How a nanobody's side chains meet an XRE family regulator

The target is an XRE family transcriptional regulator from an unclassified Chryseobacterium; the sequence shown may be one domain of it. Proteins of this family typically bind DNA through a helix-turn-helix. Structures and outcomes alike are computed here, and no experiment has checked them.

Target sequence: MIKFKLLEARKRRKYTQEYMAAALYMDISNYSRRENGQIKINRKEWQRLAEVLTIPLEQIYESDDEGFLKDQTMDNHTFGNNSSQNISELQKSIEKLVLEMDKLKEEIHHLKSRNRY

The binder is a nanobody, a single antibody domain that usually meets its target through three loops, CDR1, CDR2 and CDR3.

Starting binder sequence: QVQLVESGGGSVQAGGSLRLSCAASGNISSIKAMGWFRQAPGKEREGVAALDKIVDRTYYADSVKGRFTVSLDNAKNTVYLQMNSLKPEDTALYYCAAALLPPQDLEKILANIDYWGQGTQVTVSA

Residues are counted straight along each chain as shown, not by an antibody numbering scheme.

In the starting model, CDR2 and CDR3 do the work. In CDR2, the binder's Asp52 hydrogen-bonds to the target's Tyr19 and packs against it, Val55 rests on target residues Tyr19, Ala22 and Ala23, and Arg57 forms a salt bridge with the target's Glu18. Ile54 packs on the target's Val52, while its backbone hydrogen-bonds to the target's Arg48. In CDR3, Pro102 lies against target residues Tyr15 and Tyr19, and Gln104 packs on Tyr15 while its side chain hydrogen-bonds to the backbone of the target's Lys14.

Each round makes its swap on the reference, meaning the best design so far. A swap predicted to do better becomes part of the reference; any other is dropped.

Round 1. Take proline 103 to glycine, in the binder's CDR3. Does this variant bind the target more tightly or more loosely than the reference? Result: more tightly, by prediction, so glycine is carried forward. Residue 103 itself only grazes the target's Tyr19, before and after. The gains are next door: Leu101 now packs on the target's Thr54, and Gln104 adds a hydrogen bond to Thr16. Glycine is smaller and more flexible than proline, which may let the loop settle closer.

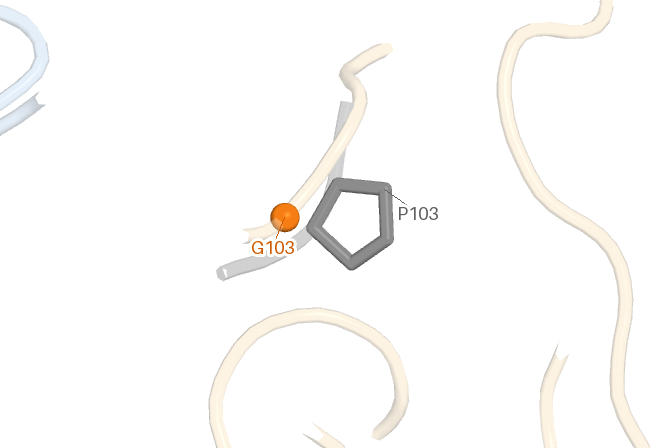
Proline 103 to glycine, with the old side chain in gray and the new residue in orange; no target residue, which would be blue, is close enough to be drawn. Only one of the repeated predictions is pictured each time, with dashes for its possible hydrogen bonds; the text follows the consensus of the predictions, so the two can differ.

Round 2. Now aspartate 56 to serine, in CDR2. Is it harmful or helpful to the complex with the target? Result: neither; it is predicted to be roughly neutral, and the reference stays as it was. Neither aspartate nor serine makes a steady contact with the target here, so exchanging a charged side chain for a small polar one has little to act on.

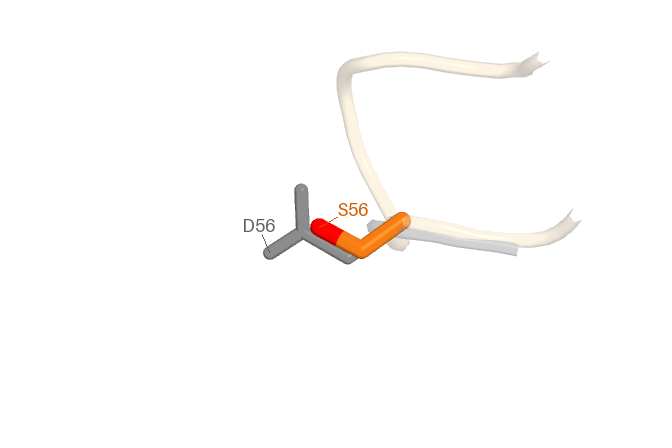
Aspartate 56 to serine, with no target residue near enough to be drawn.

Round 3. Leucine 101 to aspartate puts a negative charge in CDR3. How does it rate as a modification to the binder's binding? Result: harmful, most likely, and it is dropped. Leu101 packs on the target's Arg13 and Thr54. Asp101 forms a salt bridge with Arg13 instead, and Ile54 gains packing on Tyr19. Against that, Pro102 loses its packing on Tyr19, and Gln104 loses its hydrogen bond to the backbone of Lys14. The new charge pair probably does not repay the lost packing and the disturbed neighbors.

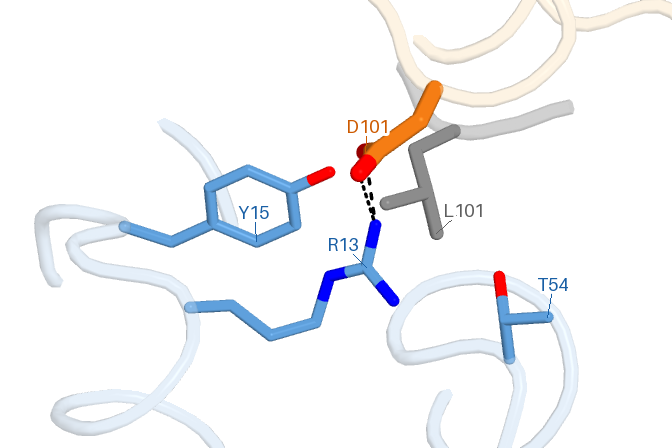
Leucine 101 to aspartate, beside target residues Arg13, Tyr15 and Thr54.

Round 4. Lysine 108 to glutamine, late in CDR3, removes a positive charge but keeps a polar side chain. Should we expect it to leave binding intact, or change it? Result: change it, much for the better, according to the model, and glutamine joins the reference. Lys108 makes only slight contact with the target's Lys14. The side chain of Gln108 hydrogen-bonds to the backbone of Arg13 and packs on Tyr15, and elsewhere the binder's Lys32, in CDR1, comes to pack on the target's Glu51. Losing a positive charge close to the target's own Arg13 and Lys14 probably helps.

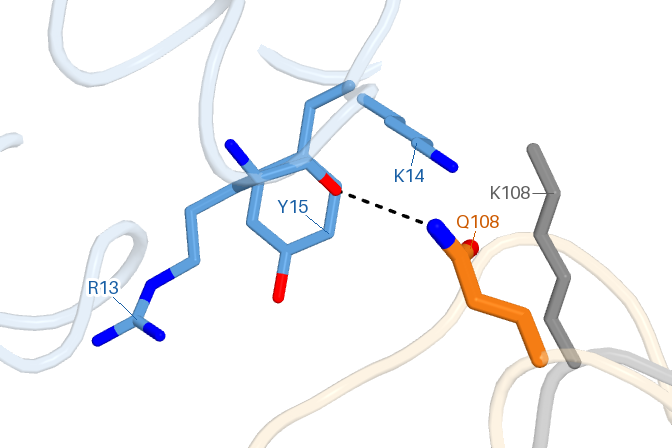
Lysine 108 to glutamine, with target residues Arg13, Lys14 and Tyr15.

Round 5. Alanine 111 to glycine trims a small side chain near the end of CDR3. Does it make the binder stick better to the target? Result: no, predicted binding stays roughly where it was, and alanine remains. Neither version has a steady contact with the target, which fits the small effect.

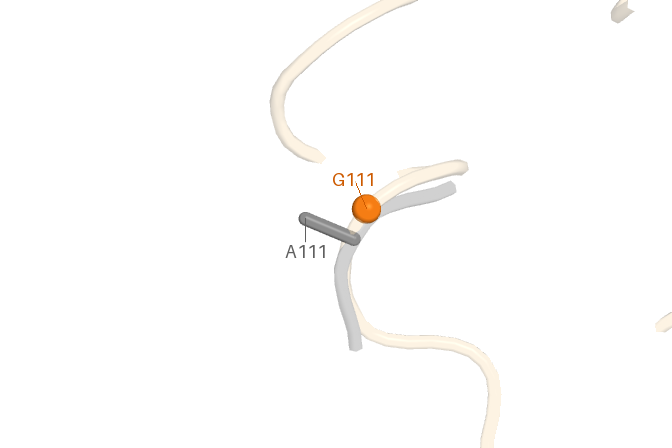
Alanine 111 to glycine, with no target residue close enough to be drawn.

Round 6. Back to position 103, with glycine 103 to asparagine. Does the variant bind more tightly or more loosely than the reference? Result: far more loosely, by prediction, so glycine stays. Asn103 grazes the target's Tyr19 just as Gly103 does. The damage shows elsewhere: Lys32 no longer packs on Glu51, and Gln108 loses both its hydrogen bond to the backbone of Arg13 and its packing on Tyr15. A side chain at 103 may simply take up room the loop needs.

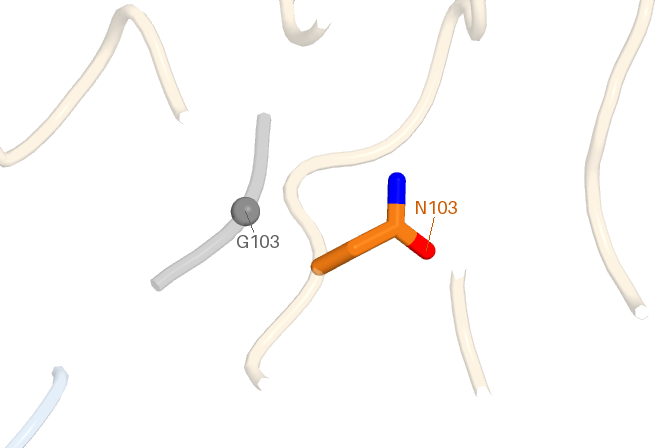
Glycine 103 to asparagine, with no target residue close enough to be drawn.

Round 7. Aspartate 52 to isoleucine exchanges an acid for a greasy side chain in CDR2. Is that harmful or helpful? Result: harmful, and severely so in the prediction; aspartate is kept. Asp52 hydrogen-bonds to the target's Tyr19 and packs on it. For the variant, the model finds no placement it can trust, so there are no new contacts to compare. Isoleucine's side chain cannot hydrogen-bond, which may be the heart of the problem.

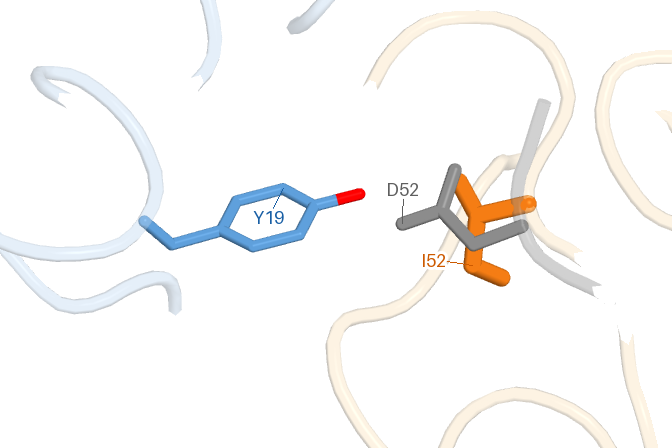
Aspartate 52 to isoleucine, beside the target's Tyr19.

Round 8. Proline 102 to histidine brings a larger, more polar ring to CDR3. How does it rate? Result: harmful, most likely, and by a wide margin, so proline remains. In the reference, Pro102 packs on the target's Tyr15, and its backbone hydrogen-bonds to the same residue. With histidine the predicted pose is too uncertain to read. The added size and polarity may suit this spot poorly, though the contacts cannot confirm it.

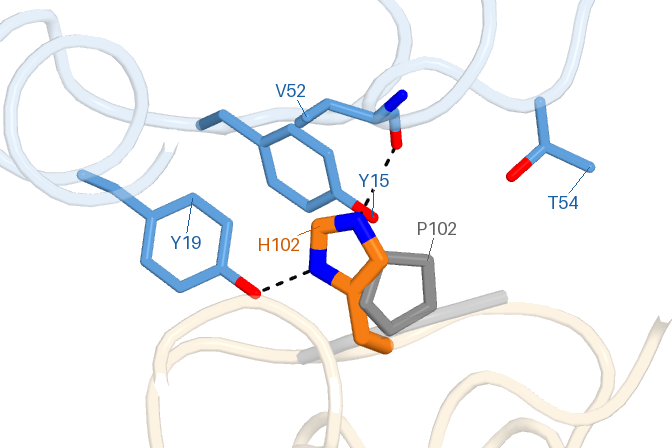
Proline 102 to histidine, with target residues Tyr15, Tyr19, Val52 and Thr54.

Round 9. Glycine 103 to arginine offers a long, positively charged side chain. Should we expect it to leave binding intact, or change it? Result: change it, much for the worse, in the model's view, and glycine holds its place. Arg103 does no more than brush the target's Tyr15 and Tyr19. As with asparagine, Lys32 loses its packing on Glu51, and Gln108 loses its contacts with Arg13 and Tyr15. Length and charge buy nothing here, and bulk is again the likely trouble.

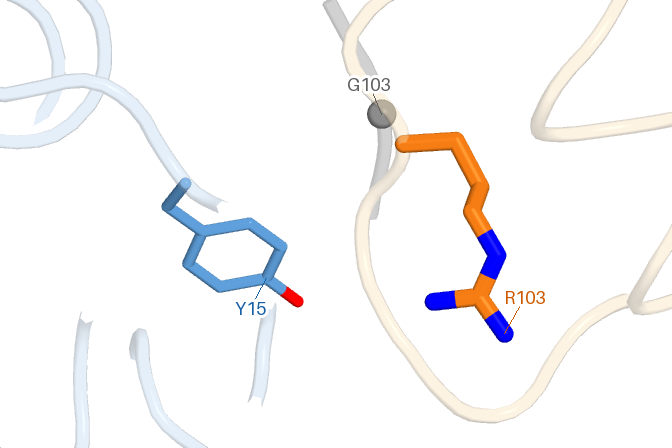
Glycine 103 to arginine, with the old binder laid onto the new pose, beside the target's Tyr15.

Round 10. Glycine 103 to methionine tries a greasy side chain at the same position. Does it make the binder stick better? Result: no, it is predicted to make binding far worse, and glycine stays. Met103 still only skims the target's Tyr19, and the same contacts of Lys32 and Gln108 disappear. Polar, charged and greasy replacements have now failed alike, which points to size rather than chemical character.

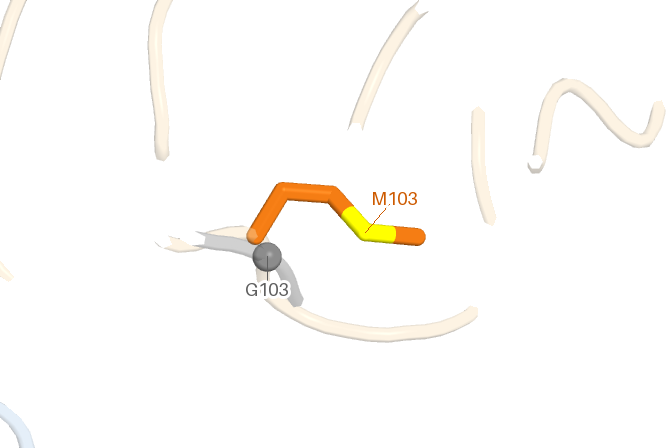
Glycine 103 to methionine, with no target residue close enough to be drawn.

Round 11. Glutamine 108 to glutamate keeps nearly the same size but adds a negative charge. Does it bind more tightly or more loosely than the reference? Result: far more loosely, the model predicts, so glutamine is retained. Gln108's side chain hydrogen-bonds to the backbone of Arg13 and packs on Tyr15; Glu108 has only faint contact with either. Since the two side chains are so alike in size, the charge is the likely cause, even with the positive Arg13 close by.

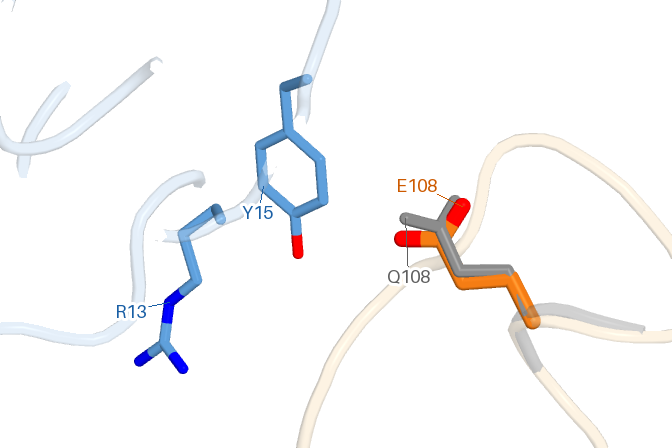
Glutamine 108 to glutamate, with the old binder laid onto the new pose, beside target residues Arg13 and Tyr15.

Round 12. Isoleucine 54 to glycine strips a CDR2 side chain away. Is it harmful or helpful? Result: harmful, by prediction, and isoleucine is kept. Ile54 packs on the target's Ala23, Glu51 and Val52, and its backbone hydrogen-bonds to Arg48. Gly54 keeps the backbone bond but loses that packing, and Lys32 and Pro102 lose theirs on Glu51 and Tyr15. The missing greasy surface probably accounts for much of the loss.

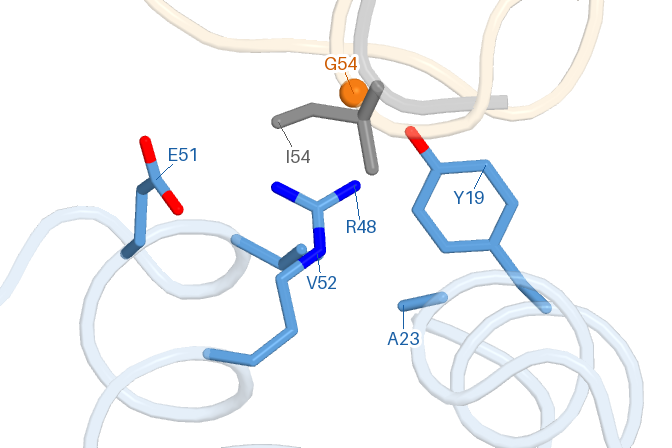
Isoleucine 54 to glycine, with target residues Tyr19, Ala23, Arg48, Glu51 and Val52.

Round 13. Leucine 101 to histidine is a milder polar change than aspartate was. How does it rate? Result: harmful, most likely, so leucine stays. His101 still packs on the target's Arg13 and Thr54, and even adds a hydrogen bond to Arg13. The one listed loss is Lys32's packing on Glu51. Histidine's greater polarity may suit the site less well, but the contacts explain this result only in part.

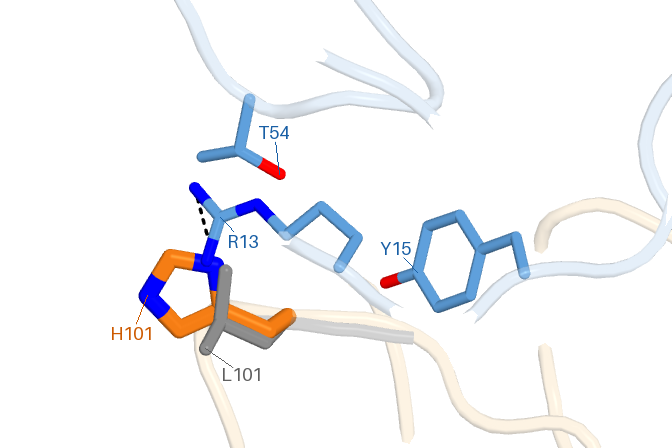
Leucine 101 to histidine, with the old binder laid onto the new pose, beside target residues Arg13, Tyr15 and Thr54.

Round 14. Two swaps arrive together: methionine 34 to valine, in CDR1, and valine 55 to threonine, in CDR2. Should we expect the pair to leave binding intact, or change it? Result: change it, for the better, as predicted, and both are carried forward. Residue 34 has no steady contact with the target in either form. Thr55 packs on Tyr19, Ala22 and Ala23 just as Val55 does, and Pro102 even loses its packing on Tyr15. The contacts do not explain the gain, and neither swap can be credited alone.

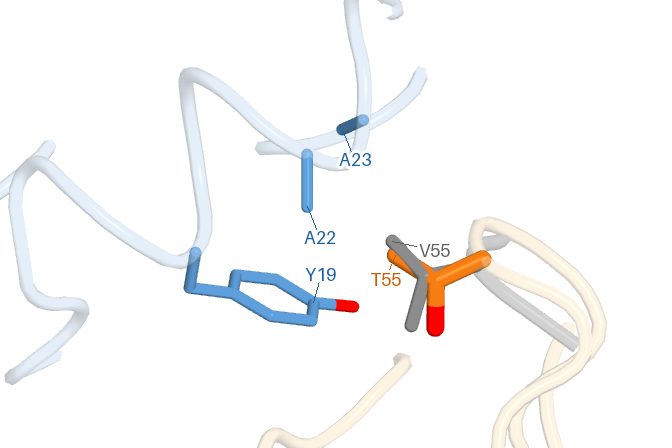
Valine 55 to threonine, one of the round's two swaps, with target residues Tyr19, Ala22 and Ala23.

Round 15. Another pair: aspartate 52 to tyrosine, in CDR2, and leucine 100 to threonine, in CDR3. Does it make the binder stick better? Result: no, it is predicted to make binding far worse, and both are dropped. Asp52 bonds to and packs on the target's Tyr19, while Leu100 only touches Thr54 lightly. The variant has no pose reliable enough to read. Losing the compact acid at 52 may well matter, as it seemed to with isoleucine, but the pair does not separate the two effects.

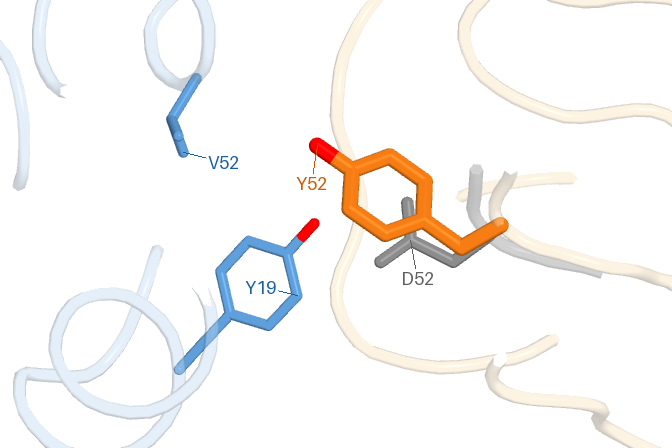
Aspartate 52 to tyrosine, with the variant laid onto the earlier design's pose, beside target residues Tyr19 and Val52.

The overall best is therefore the round 14 design, which carries glycine 103, glutamine 108, valine 34 and threonine 55. It is predicted to bind far better than the starting design.

Final binder sequence: QVQLVESGGGSVQAGGSLRLSCAASGNISSIKAVGWFRQAPGKEREGVAALDKITDRTYYADSVKGRFTVSLDNAKNTVYLQMNSLKPEDTALYYCAAALLPGQDLEQILANIDYWGQGTQVTVSA

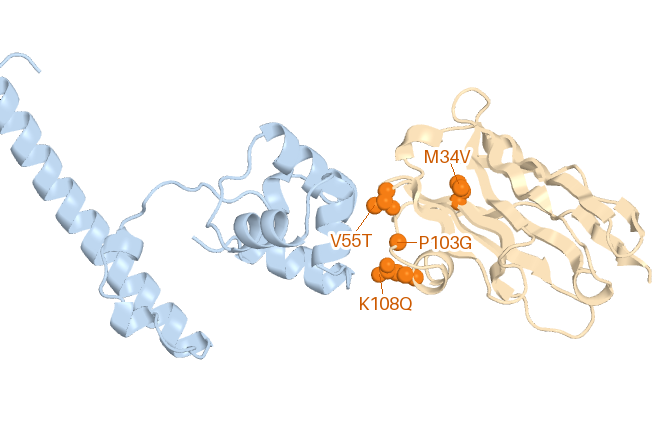
The whole final complex, with the target in pale blue, the binder in pale orange, and the side chains that differ from the start as orange spheres.

What this target wants from a binder

The predictions favor a compact acid at binder position 52, where aspartate meets the target's Tyr19; isoleucine fares far worse, as does tyrosine, though that came with a second swap. Position 54 wants a greasy side chain against Ala23, Glu51 and Val52, since the backbone bond to Arg48 is not enough alone. Position 55 accepts valine or threonine against Tyr19, Ala22 and Ala23, with threonine's own benefit unproven.

In CDR3, leucine suits position 101, over Arg13 and Thr54, better than aspartate or histidine, even though both make polar contacts with Arg13. Proline is the safer choice at 102, where only histidine was tried. Position 103 favors glycine over every side chain tested, so bulk is best avoided there. Position 108 favors a neutral, polar glutamine that reaches the backbone of Arg13 and packs on Tyr15; both charged alternatives look much weaker.

Arg57, paired with the target's Glu18, Gln104, bonded to Lys14 and Thr16, and Lys32, bonded to Glu51 and Thr54, also support the final model. None of them was varied, so keeping them is a sensible default rather than a tested rule. Positions 56 and 111, which lack steady contacts, each tolerated the one swap tried.

The broader lesson is that a new contact is not always a gain. A swap can add a salt bridge or hydrogen bond and still be predicted to weaken the whole, so look at what the neighboring residues lose as well.